# Mutations at the interface between a nanobody and acylphosphatase

The target was acylphosphatase: MKRVSMIVSGQVQGVGFRYYVQDIAEDMRITGWVRNLPDGTVEIDAEGKTDVLETFIRTISNTRQGAIQVRNVHVQEKEVCGYSIFTIRRD

The starting binder was a 121-residue nanobody: QVQLVESGGGMVQPGGSLRLSCAASGFPFRDADMSWVRRAPGKGPEWVSTISGSDGRTSYAESVEGRFTISRDNAKNTLYLQMNSLKPEDTALYYCAKAEILGIVIVTSYWGQGTQVTVSS

Folding the sequences together gives this model.
């Protein structure tokens, strides 16, 4: 099990990105949350099996959905904390 | 496992220069793409520069191109950032990162505490 914090930049707010992230996370059994940040980036906190989580990071980074355009993803490893579902947070 | 330790930061006047270093261990440094990432006060991470492990190609954010030079010494497992013509807007905590290049997208992973660069008159 591994947990990461991701800061995603690009054209990622107002284009359905958070819902796309939630769909992918649920399909892959990744838990955690996603939210918009005031600076126009998106923050993802994600937990799962190490190899699945690495695939999740690549999938999110290489998205081809609609108007979504990812440019940079900054990843920081964190201690596992035991999320049970994947949610979208408003704050 | 992966360890990245940044150093070489400090306070300088606008127009000044600094050279940052990053000591790397716990992975095959020679093969890794490496980046610098910075966080300005109250802001999120911003990609600065990447150097490829395979062919040594470099790339830079528009805001630093022509002023910063990324380099590496594979024998010493060390990444460098030469920063010239520093501006107040370069004030930030600078992190060394492993990079994965996915076409036009750069994924950076960082573990260190960073090294502070402060540019003020």
């Amino acid at each position: 099990m591994k947990r990461v914090s991701m800061i995603v930049s690009g054209q990622v707010q107002g284009v359905g990105f958070r819902y796309y992230v939630q769909d992918i996370a649920e399909d892959m059994r990744i838990t955690g949350w996603v939210r918009n940040l005031p600076d126009g980036t998106v923050e993802i906190d994600a937990e799962g099996k190490t190899d699945v989580l690495e695939t999740f990071i690549r999938t999110i980074s290489n998205t081809r959905q609609g108007a979504i355009q990812v440019r940079n993803v900054h990843v920081q490893e964190k201690e596992v904390c035991g999320y049970s579902i994947f949610t979208i947070r408003r704050d | 496992q992966v360890q990245l330790v940044e150093s070489g930061g400090g306070m300088v006047q606008p127009g000044g220069s600094l050279r940052l270093s990053c000591a790397a261990s716990g992975f095959p440094f020679r093969d890794a793409d490496m980046s610098w990432v910075r966080r300005a006060p109250g802001k999120g991470p911003e990609w600065v520069s990447t150097i490829s492990g395979s062919d040594g190609r470099t790339s830079y954010a528009e805001s630093v191109e022509g002023r910063f030079t990324i380099s590496r010494d594979n024998a010493k497992n060390t990444l460098y950032l030469q920063m010239n013509s520093l501006k107040p807007e370069d004030t930030a905590l600078y992190y060394c990162a492993k990079a994965e290049i996915l076409g036009i997208v750069i994924v950076t992973s960082y573990w260190g505490q960073g090294t502070q660069v402060t540019v003020s008159s």

The site comprised a target strand spanning V70 to E77, nearby I7 and R64, and a helix bearing I57, R58 and S61. The binder's CDR3 loop paired with the strand through backbone hydrogen bonds from I106, T108 and Y110, while its framework residues V37 and P45 rested against target H74. Numbering ran sequentially along each chain, without an antibody scheme. All structures and binding effects were computed, not measured.

## E100Y, V105H and V107I

Binder E100 formed a salt bridge with target R58, while V105 and V107 touched target V70 and V73, respectively. Mutating all three greatly decreased predicted affinity. No reliable pose emerged, leaving removal of the salt bridge as just one possible cause.

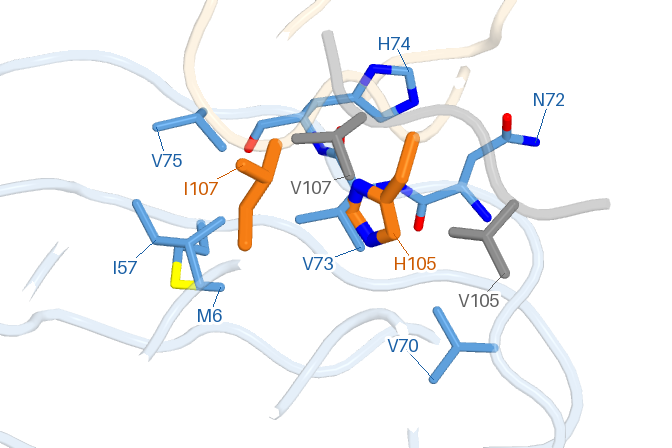
V105H and V107I overlaid on the earlier pose near target V70 and V73, with old side chains gray, new ones orange and target residues blue. Only one of the repeated predictions is pictured each time, with dashes for its possible hydrogen bonds; the discussion ignores those that don't recur across predictions.

## L102E, V105L and I106Q

Binder L102 grazed target R58 and S61, V105 met target V70, and I106 paired with the backbone of target R71 and V73. This mutant was predicted to bind far worse than the start. Its placement was too uncertain to reveal why.

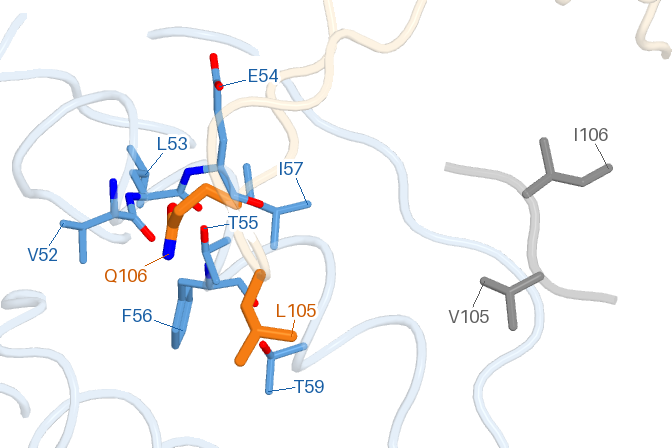
V105L and I106Q superimposed on the earlier pose, with target F56, I57 and T59.

## I104Y, I106N and T108Y

Binder I104 brushed target R71, and I106 supplied only backbone bonds. T108 paired with target V73 and V75 and hydrogen-bonded to H74. Predicted affinity increased, making this mutant the running best.

With the backbone pairing intact, N106 added a hydrogen bond to target N72 and Y108 packed against target H74, while Y104 remained peripheral. Binder Y110 also reached target H74, and binder W111 engaged target E77. An amide partner plausibly suited N72, and an aromatic ring the flat histidine.

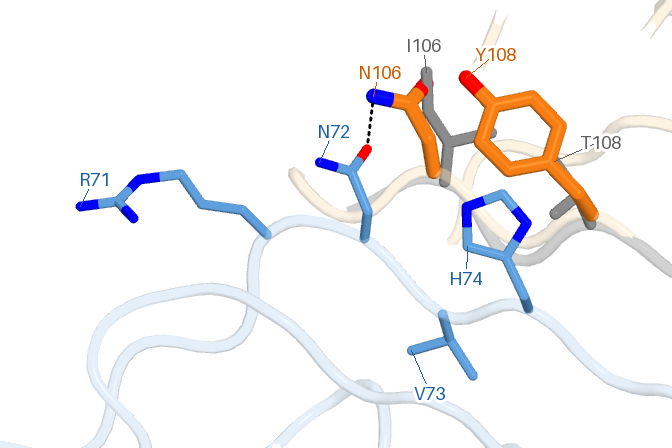
T108Y and I106N beside target R71 to H74.

## D31K, N106L and Y108H

Binder D31, in CDR1, had no persistent contact, whereas N106 and Y108 met target N72 and H74. The mutant was predicted to bind worse than the running best. K31 stayed unengaged and H108 still touched H74, but leucine could not hydrogen-bond to N72. That loss or the smaller ring at 108 may have mattered.

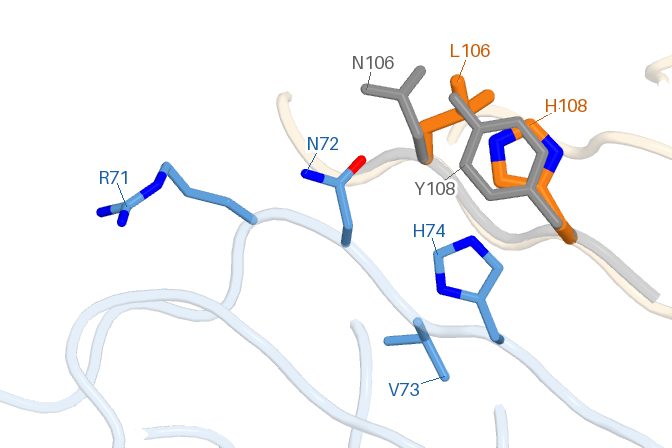
Y108H and N106L opposite target N72 and H74.

## S109D

Binder S109 lay at the edge of contact with target V75. Aspartate there sharply decreased predicted affinity, and no dependable pose remained. A carboxylate beside nonpolar V75 would probably shed water without gaining a partner.

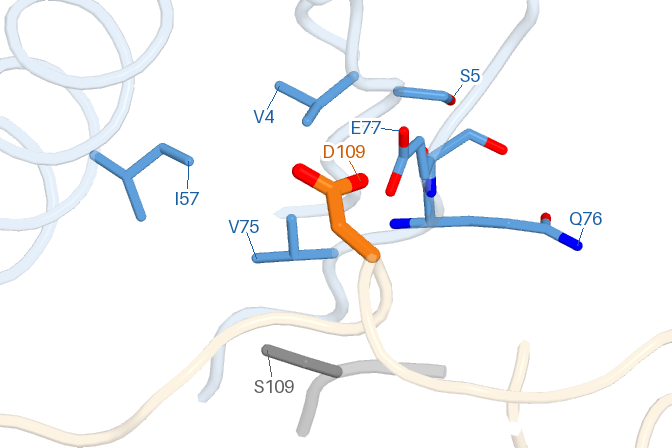
S109D overlaid on the earlier pose near target I57 and V75.

## V107Y

Binder V107 rested on target V73. With tyrosine in its place, the nanobody was predicted to bind worse. Y107 additionally reached target I57, R58 and V75, and binder Y110 gained a hydrogen bond to target H74. These gains did not explain the decline, although the ring may have crowded the space between helix and strand.

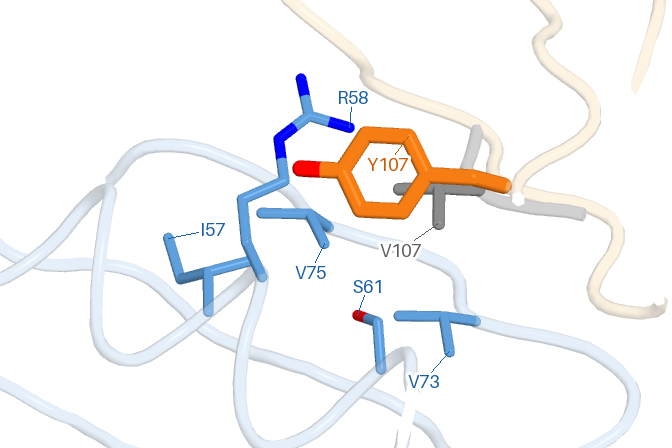
V107Y among target I57, R58, V73 and V75.

## S109Y

Binder S109, only grazing target V75, was next changed to tyrosine. This mutant was predicted to bind better and became the running best. Y109 packed against target I57 and V75, apparently covering a nonpolar patch that serine was too small to fill and aspartate too polar to suit.

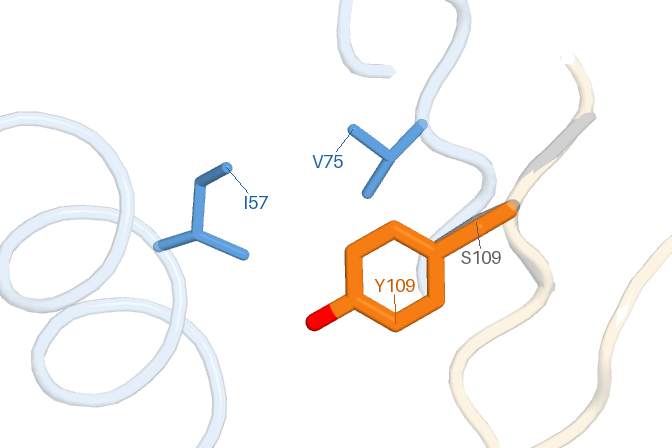
S109Y beside target I57 and V75.

## Y108T

Binder Y108, lying against target H74, was reverted to threonine. Predicted affinity decreased. T108 kept the backbone pairing and recovered its hydrogen bond to H74, but binder N106 lost its bond to target N72. This isolated reversion suggested that tyrosine helped through ring packing, and perhaps by positioning N106.

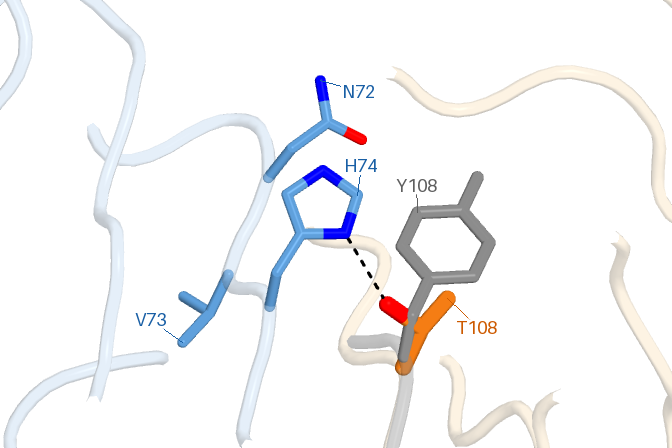
Y108T with target N72, V73 and H74.

## Y104L, N106L and Y109T

Binder Y104 skimmed target R71, N106 bonded to target N72, and Y109 covered target I57 and V75. Their joint replacement produced a large decrease in predicted affinity. The pose was unresolved, though losing both the amide and the ring at 109 was a plausible cause.

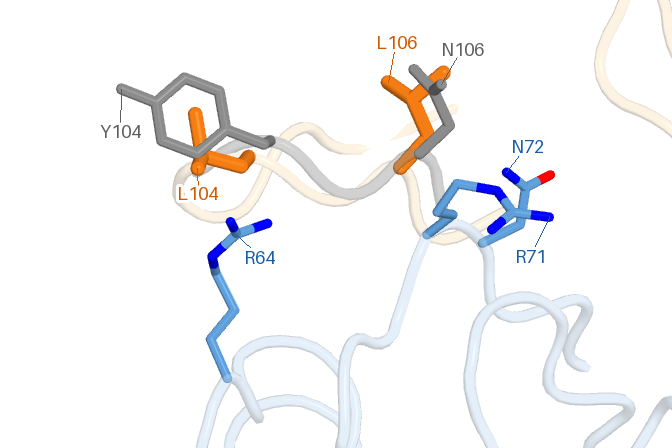
N106L and Y104L near target R64, R71 and N72.

## Y104F, N106F and Y109D

The same binder positions, facing target R71, N72 and the I57/V75 patch, received two phenylalanines and an aspartate. Predicted binding was far worse, with no trustworthy pose. The outcome echoed S109D, but could not be assigned to aspartate alone.

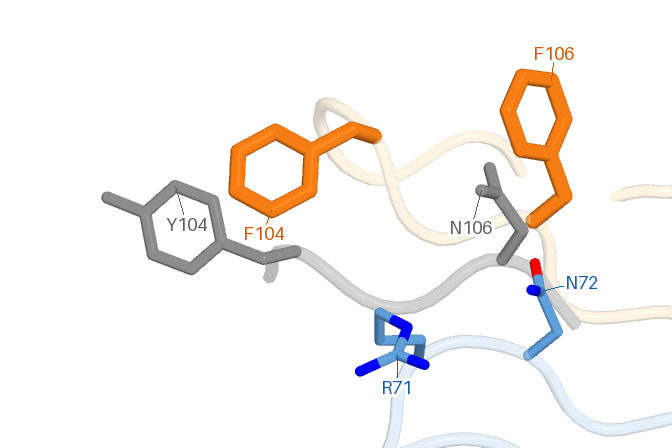
N106F and Y104F superimposed on the earlier pose beside target R71 and N72.

## N106V, V107F and Y110T

Binder N106 and V107 contacted target N72 and V73. Y110 lay against target H74 and Q76 and made backbone bonds to V75 and E77. Predicted affinity decreased steeply. Without a settled pose, crowding at 107 could not be distinguished from lost interactions at 106 or 110.

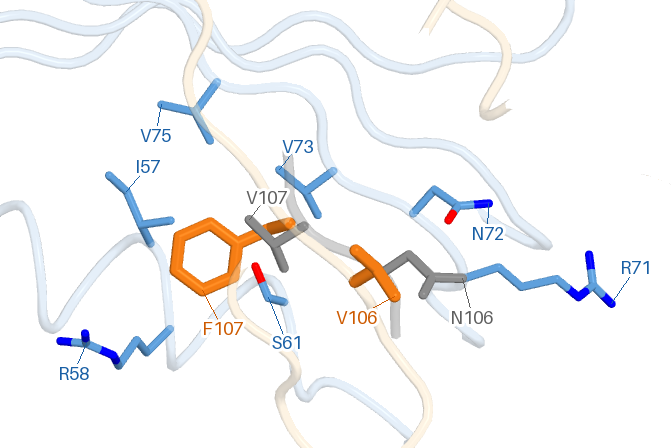
V107F and N106V with target I57, R58, N72 and V73.

## V105M, Y109M and Y110T

Binder V105 sat among target S61, V70 and R71, while Y109 and Y110 together covered target I57 and H74 to Q76. The mutant was predicted to bind much worse and could not be placed reliably. Removing two adjacent rings may have cost too much packing.

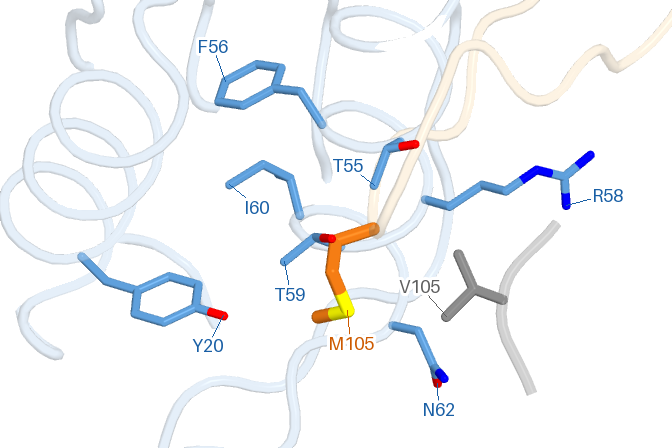
V105M overlaid on the earlier pose, with target R58, T59 and N62.

## V105P, Y108F and Y109V

These mutations altered the binder residues facing target V70, H74 and V75, respectively. A large decrease in predicted affinity followed, and the contacts were uncertain. Proline might have distorted the backbone entering the paired strand, or valine might have covered too little of the nonpolar patch.

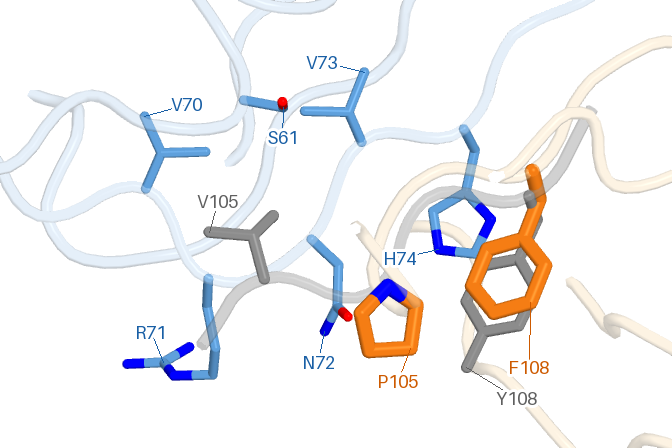
Y108F and V105P near target S61, V70 and H74.

## N106Y

Binder N106 combined backbone pairing with its hydrogen bond to target N72. Tyrosine at this position alone made predicted binding far worse and left no credible pose. Because isoleucine and leucine had allowed pairing in other designs, the ring's bulk probably added to the cost of losing the amide.

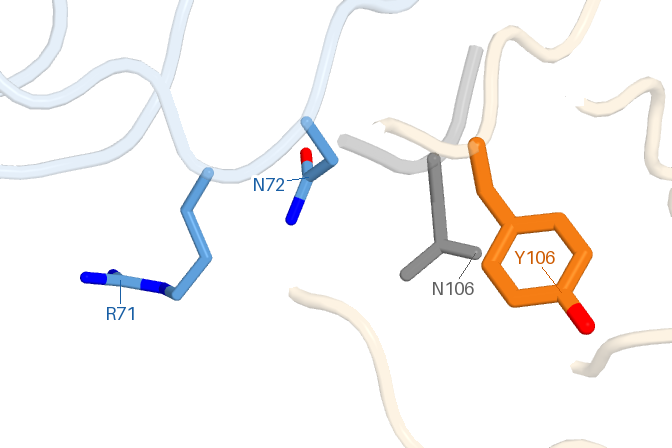
N106Y beside target R71 and N72.

## N106I, Y108T and Y109N

Binder N106 and Y108, the partners of target N72 and H74, reverted to their starting residues, while Y109 on the I57/V75 patch became asparagine. Predicted affinity decreased. The N72 bond disappeared, a hydrogen bond replaced packing against H74, and N109 reached only V75. Binder Y110 also lost its backbone bond to target E77, suggesting a cost spread along the strand.

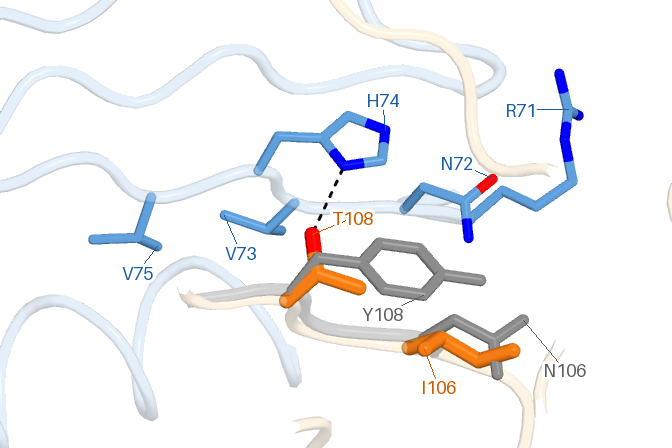
Y108T and N106I along target R71 to V75.

## A99S, I101V and V105S

Binder A99 and I101 had no lasting target contact, whereas V105 touched target S61, V70 and R71. Predicted affinity increased, and this mutant became the running best.

S105 retained contact with V70 and R71 and hydrogen-bonded to the backbone of S61, while binder Y104 settled against target R64. A small hydroxyl group plausibly suited the exposed helix backbone. S99 and V101 remained unengaged but could have influenced the loop's shape.

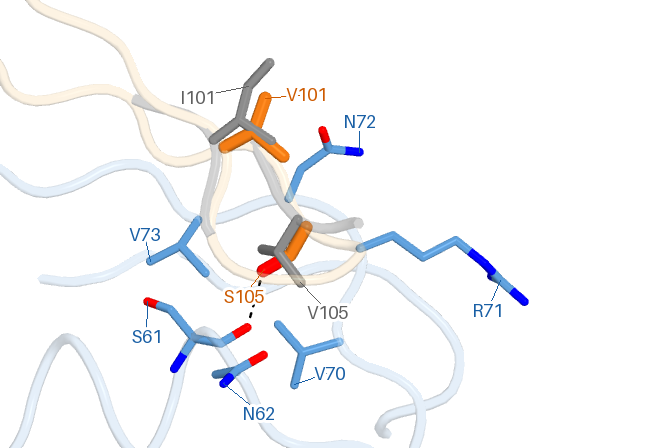
V105S and I101V with target S61, V70 and R71.

## Y104N, S105I and N106L

Binder Y104 leaned on target R64, while S105 and N106 hydrogen-bonded to target S61 and N72. This mutant was predicted to bind far worse. N104 lost steady contact, I105 packed without a hydrogen bond, and L106 kept only its backbone pairing with target V73. The salt bridge from binder E100 to target R58 also vanished, suggesting a broader loosening of the loop.

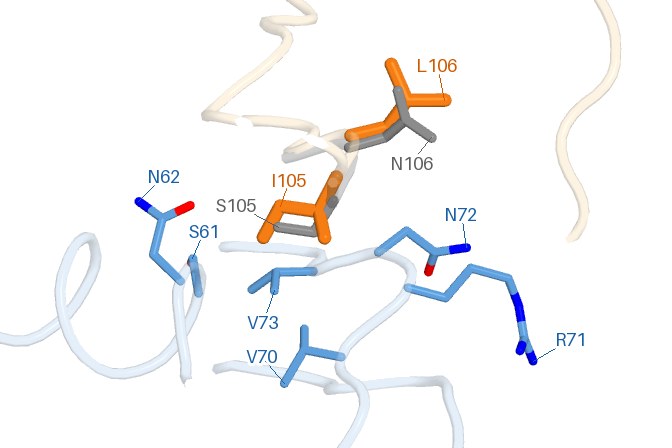
S105I and N106L near target S61 and V70 to V73.

## A99S, I101V, I104Y, V105S, I106N, T108Y and S109Y together

The best design overall carried these seven mutations and was predicted to bind far better than the start, with a confidently modelled interface.

Its sequence was: QVQLVESGGGMVQPGGSLRLSCAASGFPFRDADMSWVRRAPGKGPEWVSTISGSDGRTSYAESVEGRFTISRDNAKNTLYLQMNSLKPEDTALYYCAKSEVLGYSNVYYYWGQGTQVTVSS

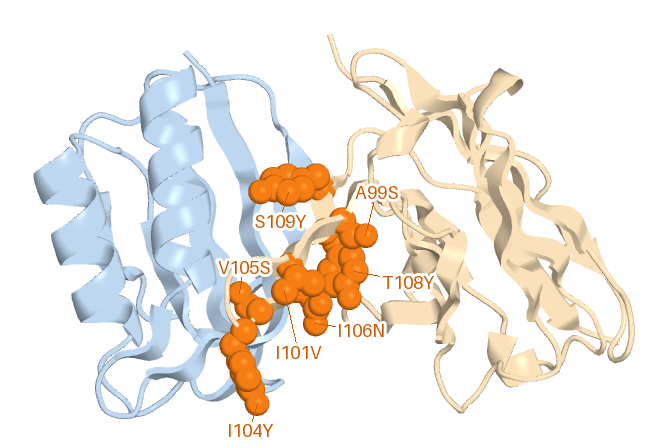
The whole final complex, with the target pale blue, the binder pale orange and side chains differing from the start as orange spheres.

The predictions favored a CDR3 that extended the target's sheet through backbone bonds at binder positions 106, 108 and 110. Along this strand, they preferred asparagine at 106 for target N72, compact valine at 107 for target V73, and tyrosines at 108 and 109 for target H74 and V75. Each preference had support from a single mutation.

Serine at 105, tyrosines at 104 and 110, and the E100 salt bridge also appeared favorable in the binder, although these were varied only in combination. Its framework contacts through V37, P45 and W111 went untested. The predictions disfavored bulky rings at 106 or 107 and negative charge at 109, and added contacts alone did not ensure better predicted binding.